# Varying an antibody Fv against a GCN5-related N-acetyltransferase

The antibody covers a mostly helical surface of a GCN5-related N-acetyltransferase from Paracoccaceae, where nonpolar side chains lie beside several acidic ones and a short loop. Everything said here about binding, structures and outcomes alike, is computed rather than measured.

Target sequence: MSLLDDPREDHLRQSWRDLVERRMPRFAVKRAWPVADANDLARILLDVAAQRPWANETRRPAGIDAPNAVLEDAIALGEAVLEGSADFVALNRVSLQMRGKLRQSA

Starting Fv: VH: EVQLVQSGAEVKKPGSSVKVSCKASGYTYIVYIVSWVRQAPGQGLEWMGEIYSYNGNTYYAQKFQGRVTITADESTSTAYMELSSLRSEDTAVYYCARNPFPPTGLRYWGQGTLVTVSS VL: NFMLTQPHSVSESPGKTVTISCTRSSGSISSRYIQWYQQRPGSAPTTVIYRGSKRPSGVPDRFSGSIDSSSNSASLTISGLKTEDEADYYCQSYDFSTRSYVFGGGTKLTVL

The predicted pose of the binder on its target:
């Protein structure tokens, strides 16, 4: 059985999809976050979990093909954001800094 | 490989302060937490507080509120814990630990710093 | 605020299995926030279980973790005990209300 066929991995990908496509976007509206789109949310969490710009992927959401360890960390980050123990706006800034896209205020 | 190296053992008098340093090497995380945990002789682990790398926020255990200050210097990859108004019961090994975000556990530990408070 | 309660000591013979409990006093225990640390005498703690049941790289699969919701507890199980497993073991969780870490009192494991 390949790792992609492991029922535990299928559950992990289902949790990831639910987190970035449903749970976090609903929270983003309540909190008026700068992004709410699943791909943006996934990118931020993956960048921080991997501690580097996450590679471009063709499958959606980003990270669906990531190693289990990376996805587990990214899900834990998203859960921490939802539970209030992580500052999502600051995590977004870190992701942008990693990618050279952070614009400094005048 | 991540290594956390702490400053050397210290002997202090009651009423003084101590400042322990914790320098990281091989650490590539840009979003992390530095926590401080102490252990009195023959006792368990006791969390003191932490500093978040990405926003500089600090959080302290209520027991140490007002006596502990945790700071970080990004340019040297060094964190500091200062404990003031020392008492004999503050005699302990003080550990720094770093954790990749999110704040669920303590992954990398320093070697510990013995602080002895004696009159 | 909550406390984590562990037995003070446990012992067992080499090759056997021990289980160390960690009971949360209030609020529901969550595997996502349960860690276990091993501390050998004179050494800093090291992680043997994180997020309730996961093993860091290099930790043998004879170490396992579990959650029992009905008793509001976590367990560390060590099978095939070796003399090198003789150490203090701490569970740890996180208190969202105070943004603080909570440690259990520690359990001394003796391998006879």
């Amino acid at each position: 059985m390949s790792l992609l066929d492991d029922p535990r991995e299928d559950h992990l990908r289902q949790s990831w999809r639910d987190l970035v496509e449903r749970r976090m976007p609903r929270f983003a509206v309540k909190r008026a976050w700068p992004v709410a789109d699943a791909n943006d949310l996934a990118r931020i969490l993956l960048d921080v979990a991997a501690q580097r710009p996450w590679a471009n992927e063709t499958r959606r959401p980003a990270g669906i093909d990531a190693p289990n360890a990376v996805l587990e960390d990214a899900i834990a980050l998203g859960e921490a954001v939802l539970e209030g123990s992580a500052d999502f706006v600051a995590l977004n800034r870190v992701s942008l800094q990693m990618r050279g896209k952070l614009r400094q205020s005048a | 490989e991540v290594q956390l190296v702490q400053s050397g053992a210290e002997v202090k008098k009651p009423g003084s302060s101590v400042k322990v340093s914790c320098k990281a090497s091989g650490y590539t995380y840009i979003v992390y937490i530095v926590s401080w945990v102490r252990q009195a002789p023959g006792q368990g682990l006791e969390w003191m507080g932490e500093i978040y790398s990405y926003n500089g926020n600090t959080y302290y255990a209520q027991k140490f509120q007002g006596r502990v200050t945790i700071t970080a210097d990004e340019s040297t990859s060094t964190a500091y814990m200062e404990l003031s108004s020392l008492r004999s019961e503050d005699t302990a090994v003080y550990y720094c630990a770093r954790n990749p975000f999110p704040p669920t556990g303590l992954r990398y530990w320093g070697q510990g710093t013995l602080v002895t408070v004696s009159s | 605020n909550f406390m984590l309660t562990q037995p003070h000591s446990v012992s067992e013979s080499p090759g056997k299995t021990v289980t160390i409990s960690c009971t949360r006093s209030s609020g529901s225990i969550s595997s996502r926030y349960i860690q276990w640390y091993q501390q050998r005498p004179g050494s800093a703690p090291t992680t043997v279980i994180y997020r309730g049941s996961k093993r860091p790289s290099g930790v043998p699969d004879r170490f396992s973790g579990s959650i029992d919701s009905s008793s509001n507890s976590a367990s560390l199980t060590i099978s095939g005990l070796k003399t090198e497993d003789e150490a203090d073991y701490y569970c740890q969780s996180y208190d969202f209300s105070t943004r603080s870490y909570v440690f259990g009192g520690g359990t001394k494991l003796t391998v006879l």

HC and LC mark the binder's heavy and light chains, each numbered sequentially. At the start, the HC loops meet target Q51 and nonpolar residues such as V48, L77, L91 and V94. The LC loops face target E72, D73, E79 and the stretch from E83 to S85. Each round modifies the best design so far and is compared with it.

## Round 1: HC 28 and HC 55

Two HC replacements come together, T to H at position 28 and N to F at position 55. T28 has no stable contact with the target, and N55 only grazes target D87.

Predicted affinity is lower, and the pair is dropped. The variant cannot be placed reliably on the target, so the contacts offer no explanation and neither replacement can be singled out.

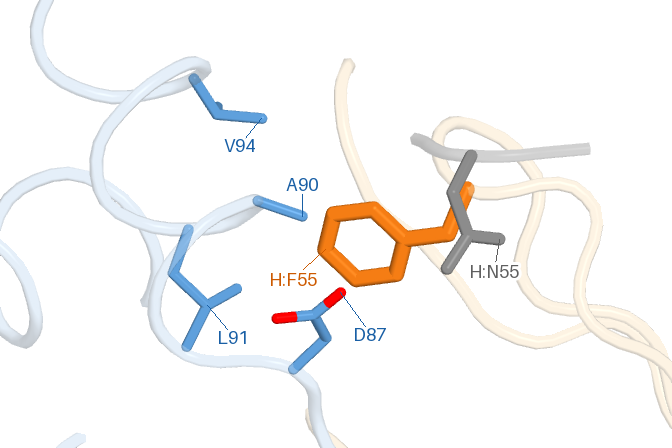
N to F at HC position 55 is shown with the old side chain gray, the new one orange, and target D87, A90, L91 and V94 blue. Only one of the repeated predictions is pictured each time, with dashes for its possible hydrogen bonds; the discussion ignores those that don't recur across predictions.

## Round 2: LC 33

The replacement is Y to D at position 33 of the LC, where the tyrosine brushes target E79, A80 and E83.

Computed binding holds about level, so the tyrosine stays. The aspartate makes no lasting contact, while neighbouring LC R32 gains a salt bridge to target E83. That gain may offset the cost of bringing a negative charge near an acidic surface.

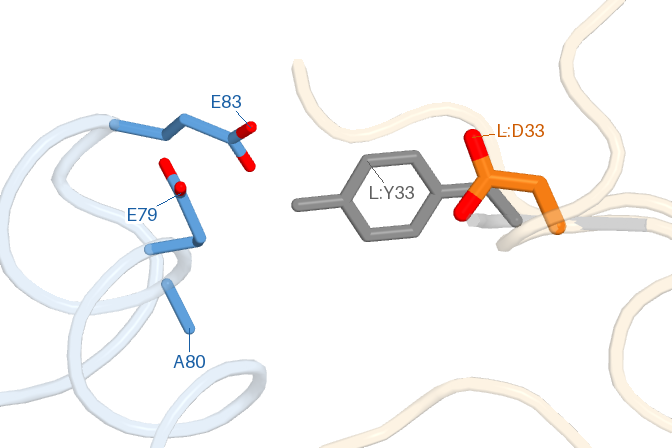
Y to D at LC position 33 appears beside target E79, A80 and E83.

## Round 3: LC 32

The LC changes from R to E at position 32. The arginine rests against target E79.

Computed binding goes down, and the arginine is retained. No dependable bound arrangement emerges, but repulsion between the new glutamate and target E79 and E83 is a plausible cause.

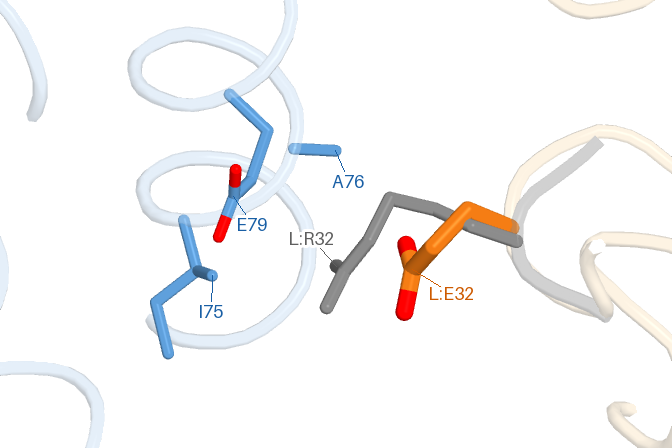
R to E at LC position 32 is overlaid on the earlier design's pose, with target I75, A76 and E79.

## Round 4: LC 99

Next comes R to Y at position 99 of the LC, whose arginine hydrogen-bonds to the backbone of target G84.

The variant has lower predicted affinity and is set aside. Its placement is uncertain, though a rigid aromatic side chain may be unable to reach the backbone as flexible arginine does.

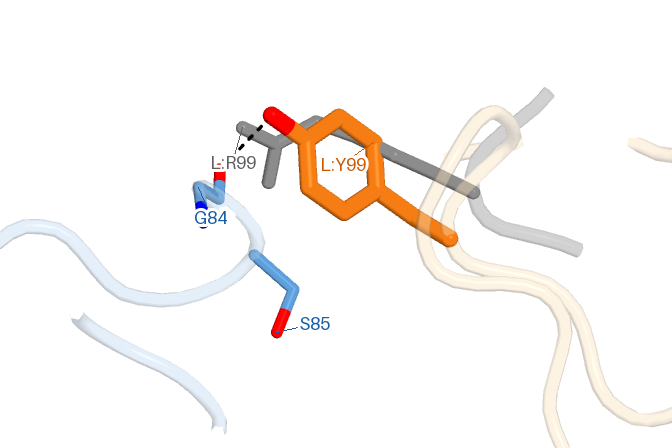
R to Y at LC position 99 is drawn with target G84 and S85.

## Round 5: LC 33

Y to F at position 33 removes the hydroxyl from the LC tyrosine that skims target E79, A80 and E83.

Predicted affinity is essentially unchanged, and the replacement is not kept. The phenylalanine forms no steady contact, and the hydroxyl seems to contribute little in this design.

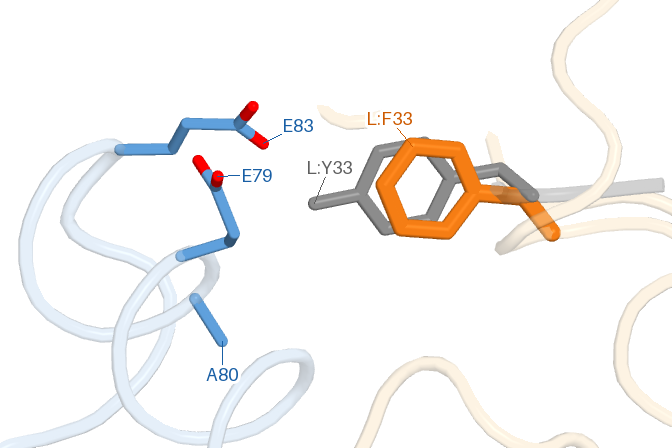
Y to F at LC position 33 is shown near target E79, A80 and E83.

## Round 6: HC 31 and LC 32

This round combines V to H at position 31 of the HC with R to M at position 32 of the LC. The valine sits against target V48 and V94, and its backbone hydrogen-bonds to target Q51. The arginine touches target E79.

Computed binding goes down sharply, and both are discarded. No reliable complex is predicted. Histidine may be too bulky and polar for the valine's nonpolar site, and methionine removes a charge suited to the acidic surface, but their effects cannot be separated.

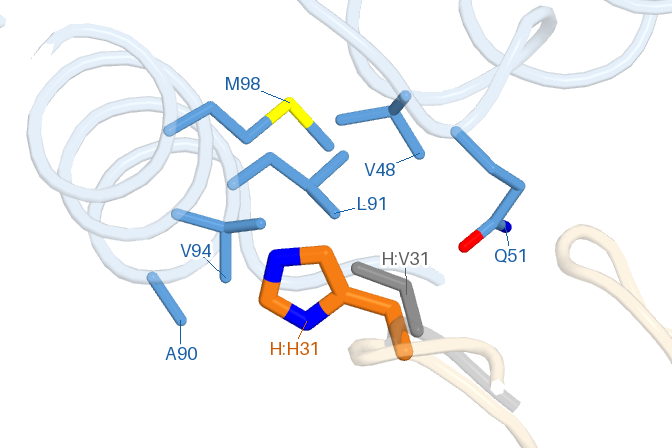
V to H at HC position 31 is overlaid on the earlier design's pose, among target V48, Q51, V94 and M98.

## Round 7: HC 28

The HC takes T to L at position 28, a residue with no persistent target contact.

Computed binding stays about the same, so the threonine remains. Leucine also fails to engage the target, and extra hydrophobic surface presumably offers little without a partner.

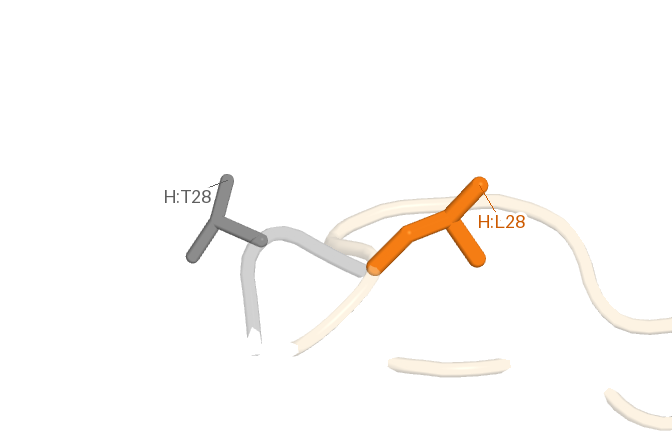
T to L at HC position 28 is shown with no target residue near enough to draw.

## Round 8: HC 101 and LC 33

The replacements are F to Y at position 101 of the HC and Y to H at position 33 of the LC. HC F101 packs against target L77 and A86, while LC Y33 lightly touches target E79, A80 and E83.

Predicted affinity comes out lower, and neither is kept. The bound geometry is unresolved. Burying a hydroxyl among nonpolar residues could be costly, although the histidine could equally be responsible.

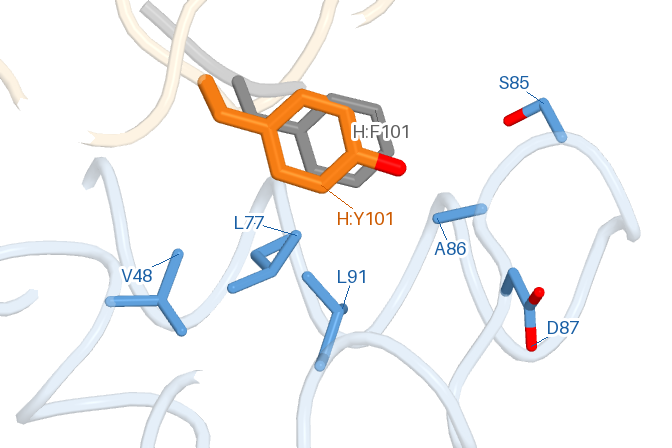
F to Y at HC position 101 appears with target V48, L77, A86 and L91.

## Round 9: LC 96

Here the LC receives F to I at position 96, where the ring lies against target E83 and S85.

Computed binding goes up, making this the best design so far. Isoleucine keeps the contact with target E83 but not S85, and LC R32 gains a salt bridge to target E83. The smaller side chain may let this region fit together better. The bridge alone is an incomplete explanation, since it also forms in round 2.

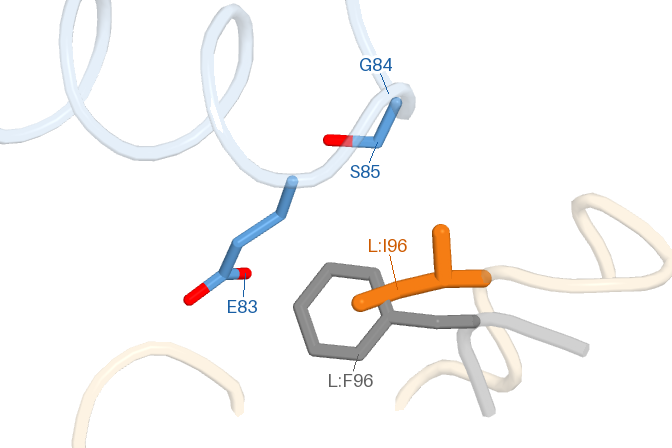
F to I at LC position 96 is drawn beside target E83, G84 and S85.

## Round 10: HC 29

With LC I96 in place, the HC changes from Y to K at position 29. The tyrosine leans on target Q51.

Predicted affinity hardly moves, and the tyrosine stays. Lysine touches the same residue, suggesting that a ring is unnecessary here. Contacts of HC F101 with target A86 and HC P102 with target L77 disappear at no evident cost.

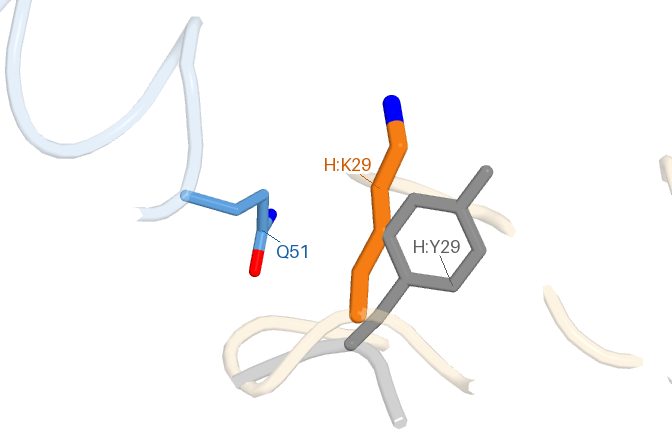
Y to K at HC position 29 is shown with target Q51.

## Round 11: HC 99 and LC 32

N to L at position 99 of the HC accompanies R to Y at position 32 of the LC. The asparagine has no stable target contact, whereas the arginine touches target E79 and pairs with target E83.

Predicted affinity is much lower, so the pair is rejected. The variant has no trustworthy placement. Losing the salt bridge is a likely contributor, but the leucine might also disturb the shape of CDR-H3.

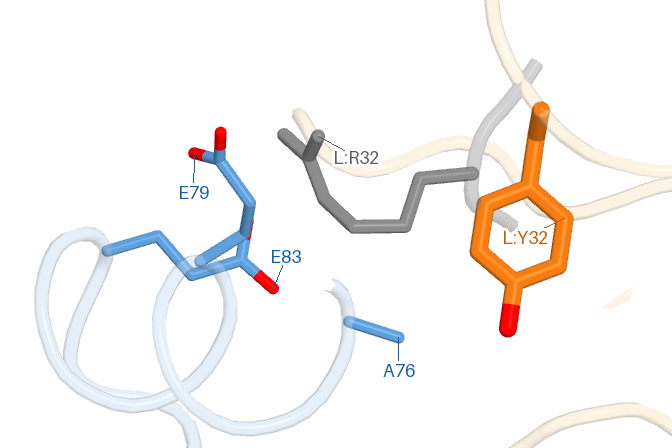
R to Y at LC position 32 appears near target A76, E79 and E83.

## Round 12: HC 102 and LC 96

This round pairs P to V at position 102 of the HC with I to L at position 96 of the LC. The proline contacts target A76 and L77, and the isoleucine contacts target E83.

Predicted affinity is higher, and both replacements are carried forward. Valine meets target L77 and A80, while leucine reaches target E83 and S85. HC N55 gains a hydrogen bond to target D87 as HC Y54 loses its bond to that residue's backbone, and HC F101 trades target A86 for D73. The packing may be better overall, but neither replacement can take the credit alone.

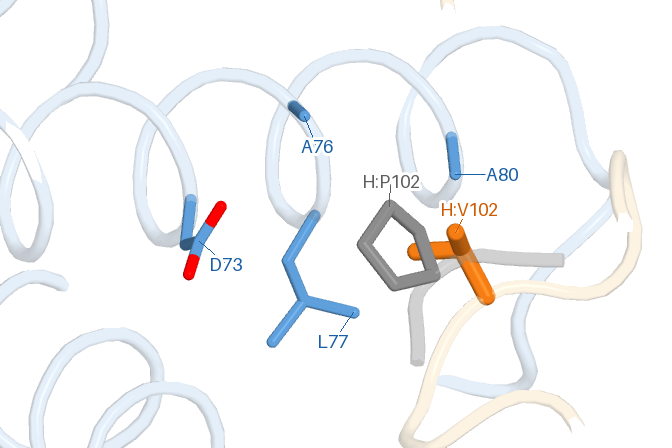
P to V at HC position 102 is drawn with target D73, A76, L77 and A80.

## Round 13: HC 27

The replacement is Y to N at position 27 of the HC, where the tyrosine grazes target A50 and Q51.

There is little change in computed binding, and the tyrosine is retained. Asparagine makes no steady contact. HC Y54 regains its bond to the target D87 backbone, and HC F101 shifts from target L77 to V48 and A49, changes that seem to balance out.

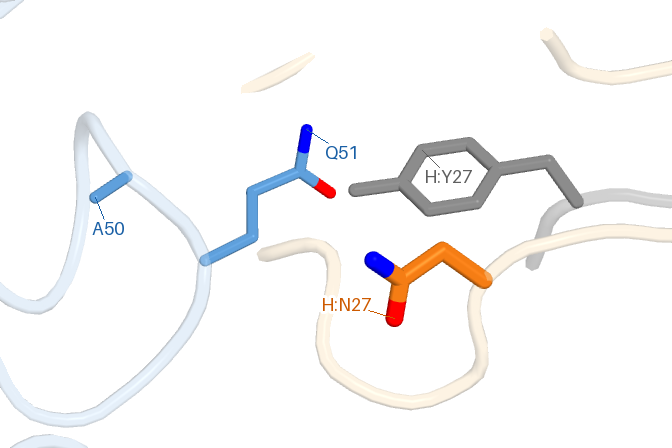
Y to N at HC position 27 is shown beside target A50 and Q51.

## Round 14: LC 33

Y to F at position 33 of the LC returns in a different setting. The tyrosine now packs against target E83 and hydrogen-bonds to it.

Computed binding goes down steeply, so the tyrosine stays. Phenylalanine preserves the packing but cannot make the hydrogen bond, and the backbone bond from HC P100 to target Q51 is also lost. The same replacement is neutral in round 5, which suggests that the hydroxyl matters once it has a partner.

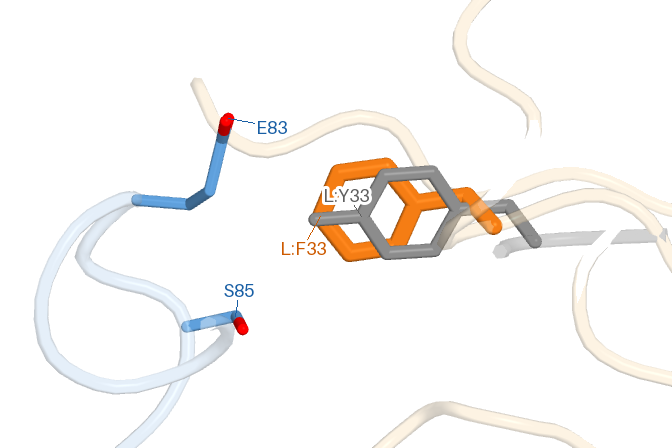
Y to F at LC position 33 appears with target E83 and S85.

## Round 15: HC 100

The HC changes from P to K at position 100. The proline's backbone hydrogen-bonds to target Q51.

The result is higher predicted affinity, and the lysine joins the best design so far. In place of the old contact, it forms a salt bridge with target D73 and a hydrogen bond to the backbone of target A49. Its length and positive charge probably suit this acidic spot.

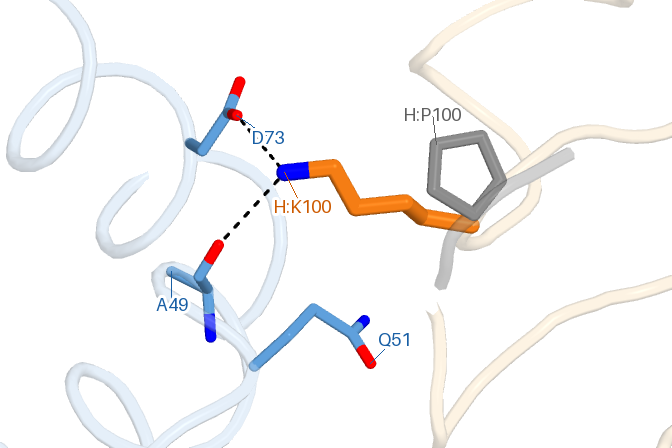
P to K at HC position 100 is drawn among target A49, Q51 and D73.

## Round 16: HC 54

The HC takes Y to F at position 54. The tyrosine lies against target D87, A90 and L91 and hydrogen-bonds to the D87 backbone.

Computed binding goes down, and the replacement is dropped. Phenylalanine contacts target A90 and V94 instead, and HC N55 also loses its hydrogen bond to target D87. The hydroxyl may help hold CDR-H2 against the target loop.

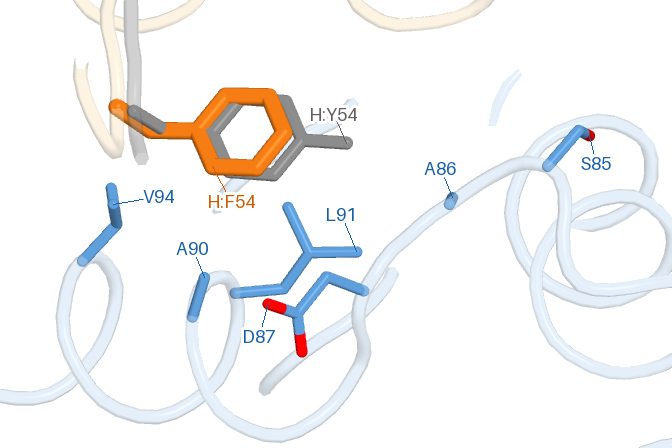
Y to F at HC position 54 is shown with target D87, A90, L91 and V94.

## The best design and what the target wants

The best design overall comes from round 15. It carries P to K at position 100 and P to V at position 102 of the HC, plus F to L at position 96 of the LC. Its predicted affinity is much higher than at the start, though its modelled interface is only moderately confident.

Final Fv: VH: EVQLVQSGAEVKKPGSSVKVSCKASGYTYIVYIVSWVRQAPGQGLEWMGEIYSYNGNTYYAQKFQGRVTITADESTSTAYMELSSLRSEDTAVYYCARNKFVPTGLRYWGQGTLVTVSS VL: NFMLTQPHSVSESPGKTVTISCTRSSGSISSRYIQWYQQRPGSAPTTVIYRGSKRPSGVPDRFSGSIDSSSNSASLTISGLKTEDEADYYCQSYDLSTRSYVFGGGTKLTVL

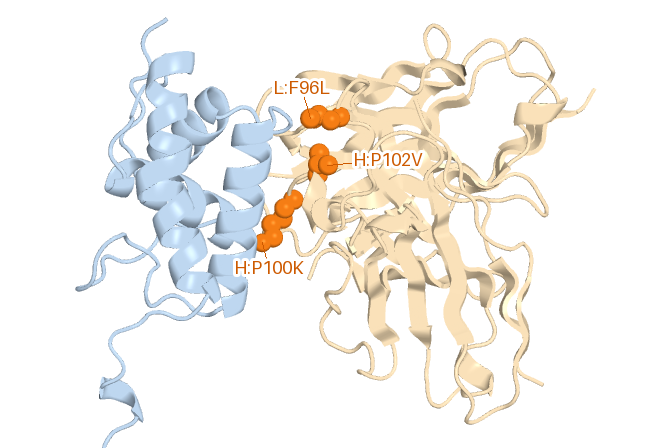
The final complex has the target pale blue and the binder pale orange, with side chains that differ from the start as orange spheres.

The predictions favor positive side chains facing the target's acids: HC K100 and LC R51 at target D73, LC K54 at target E72, and LC R32 at target E79 and E83. They also favor hydrogen-bonding side chains around the target loop, with LC Y33 at target E83, LC R99 at target G84, and HC Y54 and N55 at target D87.

Nonpolar residues carry much of the rest. HC I30 and V31 cover target M98, V48 and V94 while their backbones bond to target Q51, and HC F101 covers target A76 and L77. An aliphatic side chain is preferred to phenylalanine at LC 96. HC V102 is supported only in combination with LC L96 and has no steady contact in the final model.

The predictions argue against reversing the charge at LC 32, putting tyrosine at LC 99, or removing hydroxyls that already have partners. More polar replacements at HC 31 and 101 look risky, though they are tested only in pairs. The single replacements at HC 27, 28 and 29 make little difference to computed binding.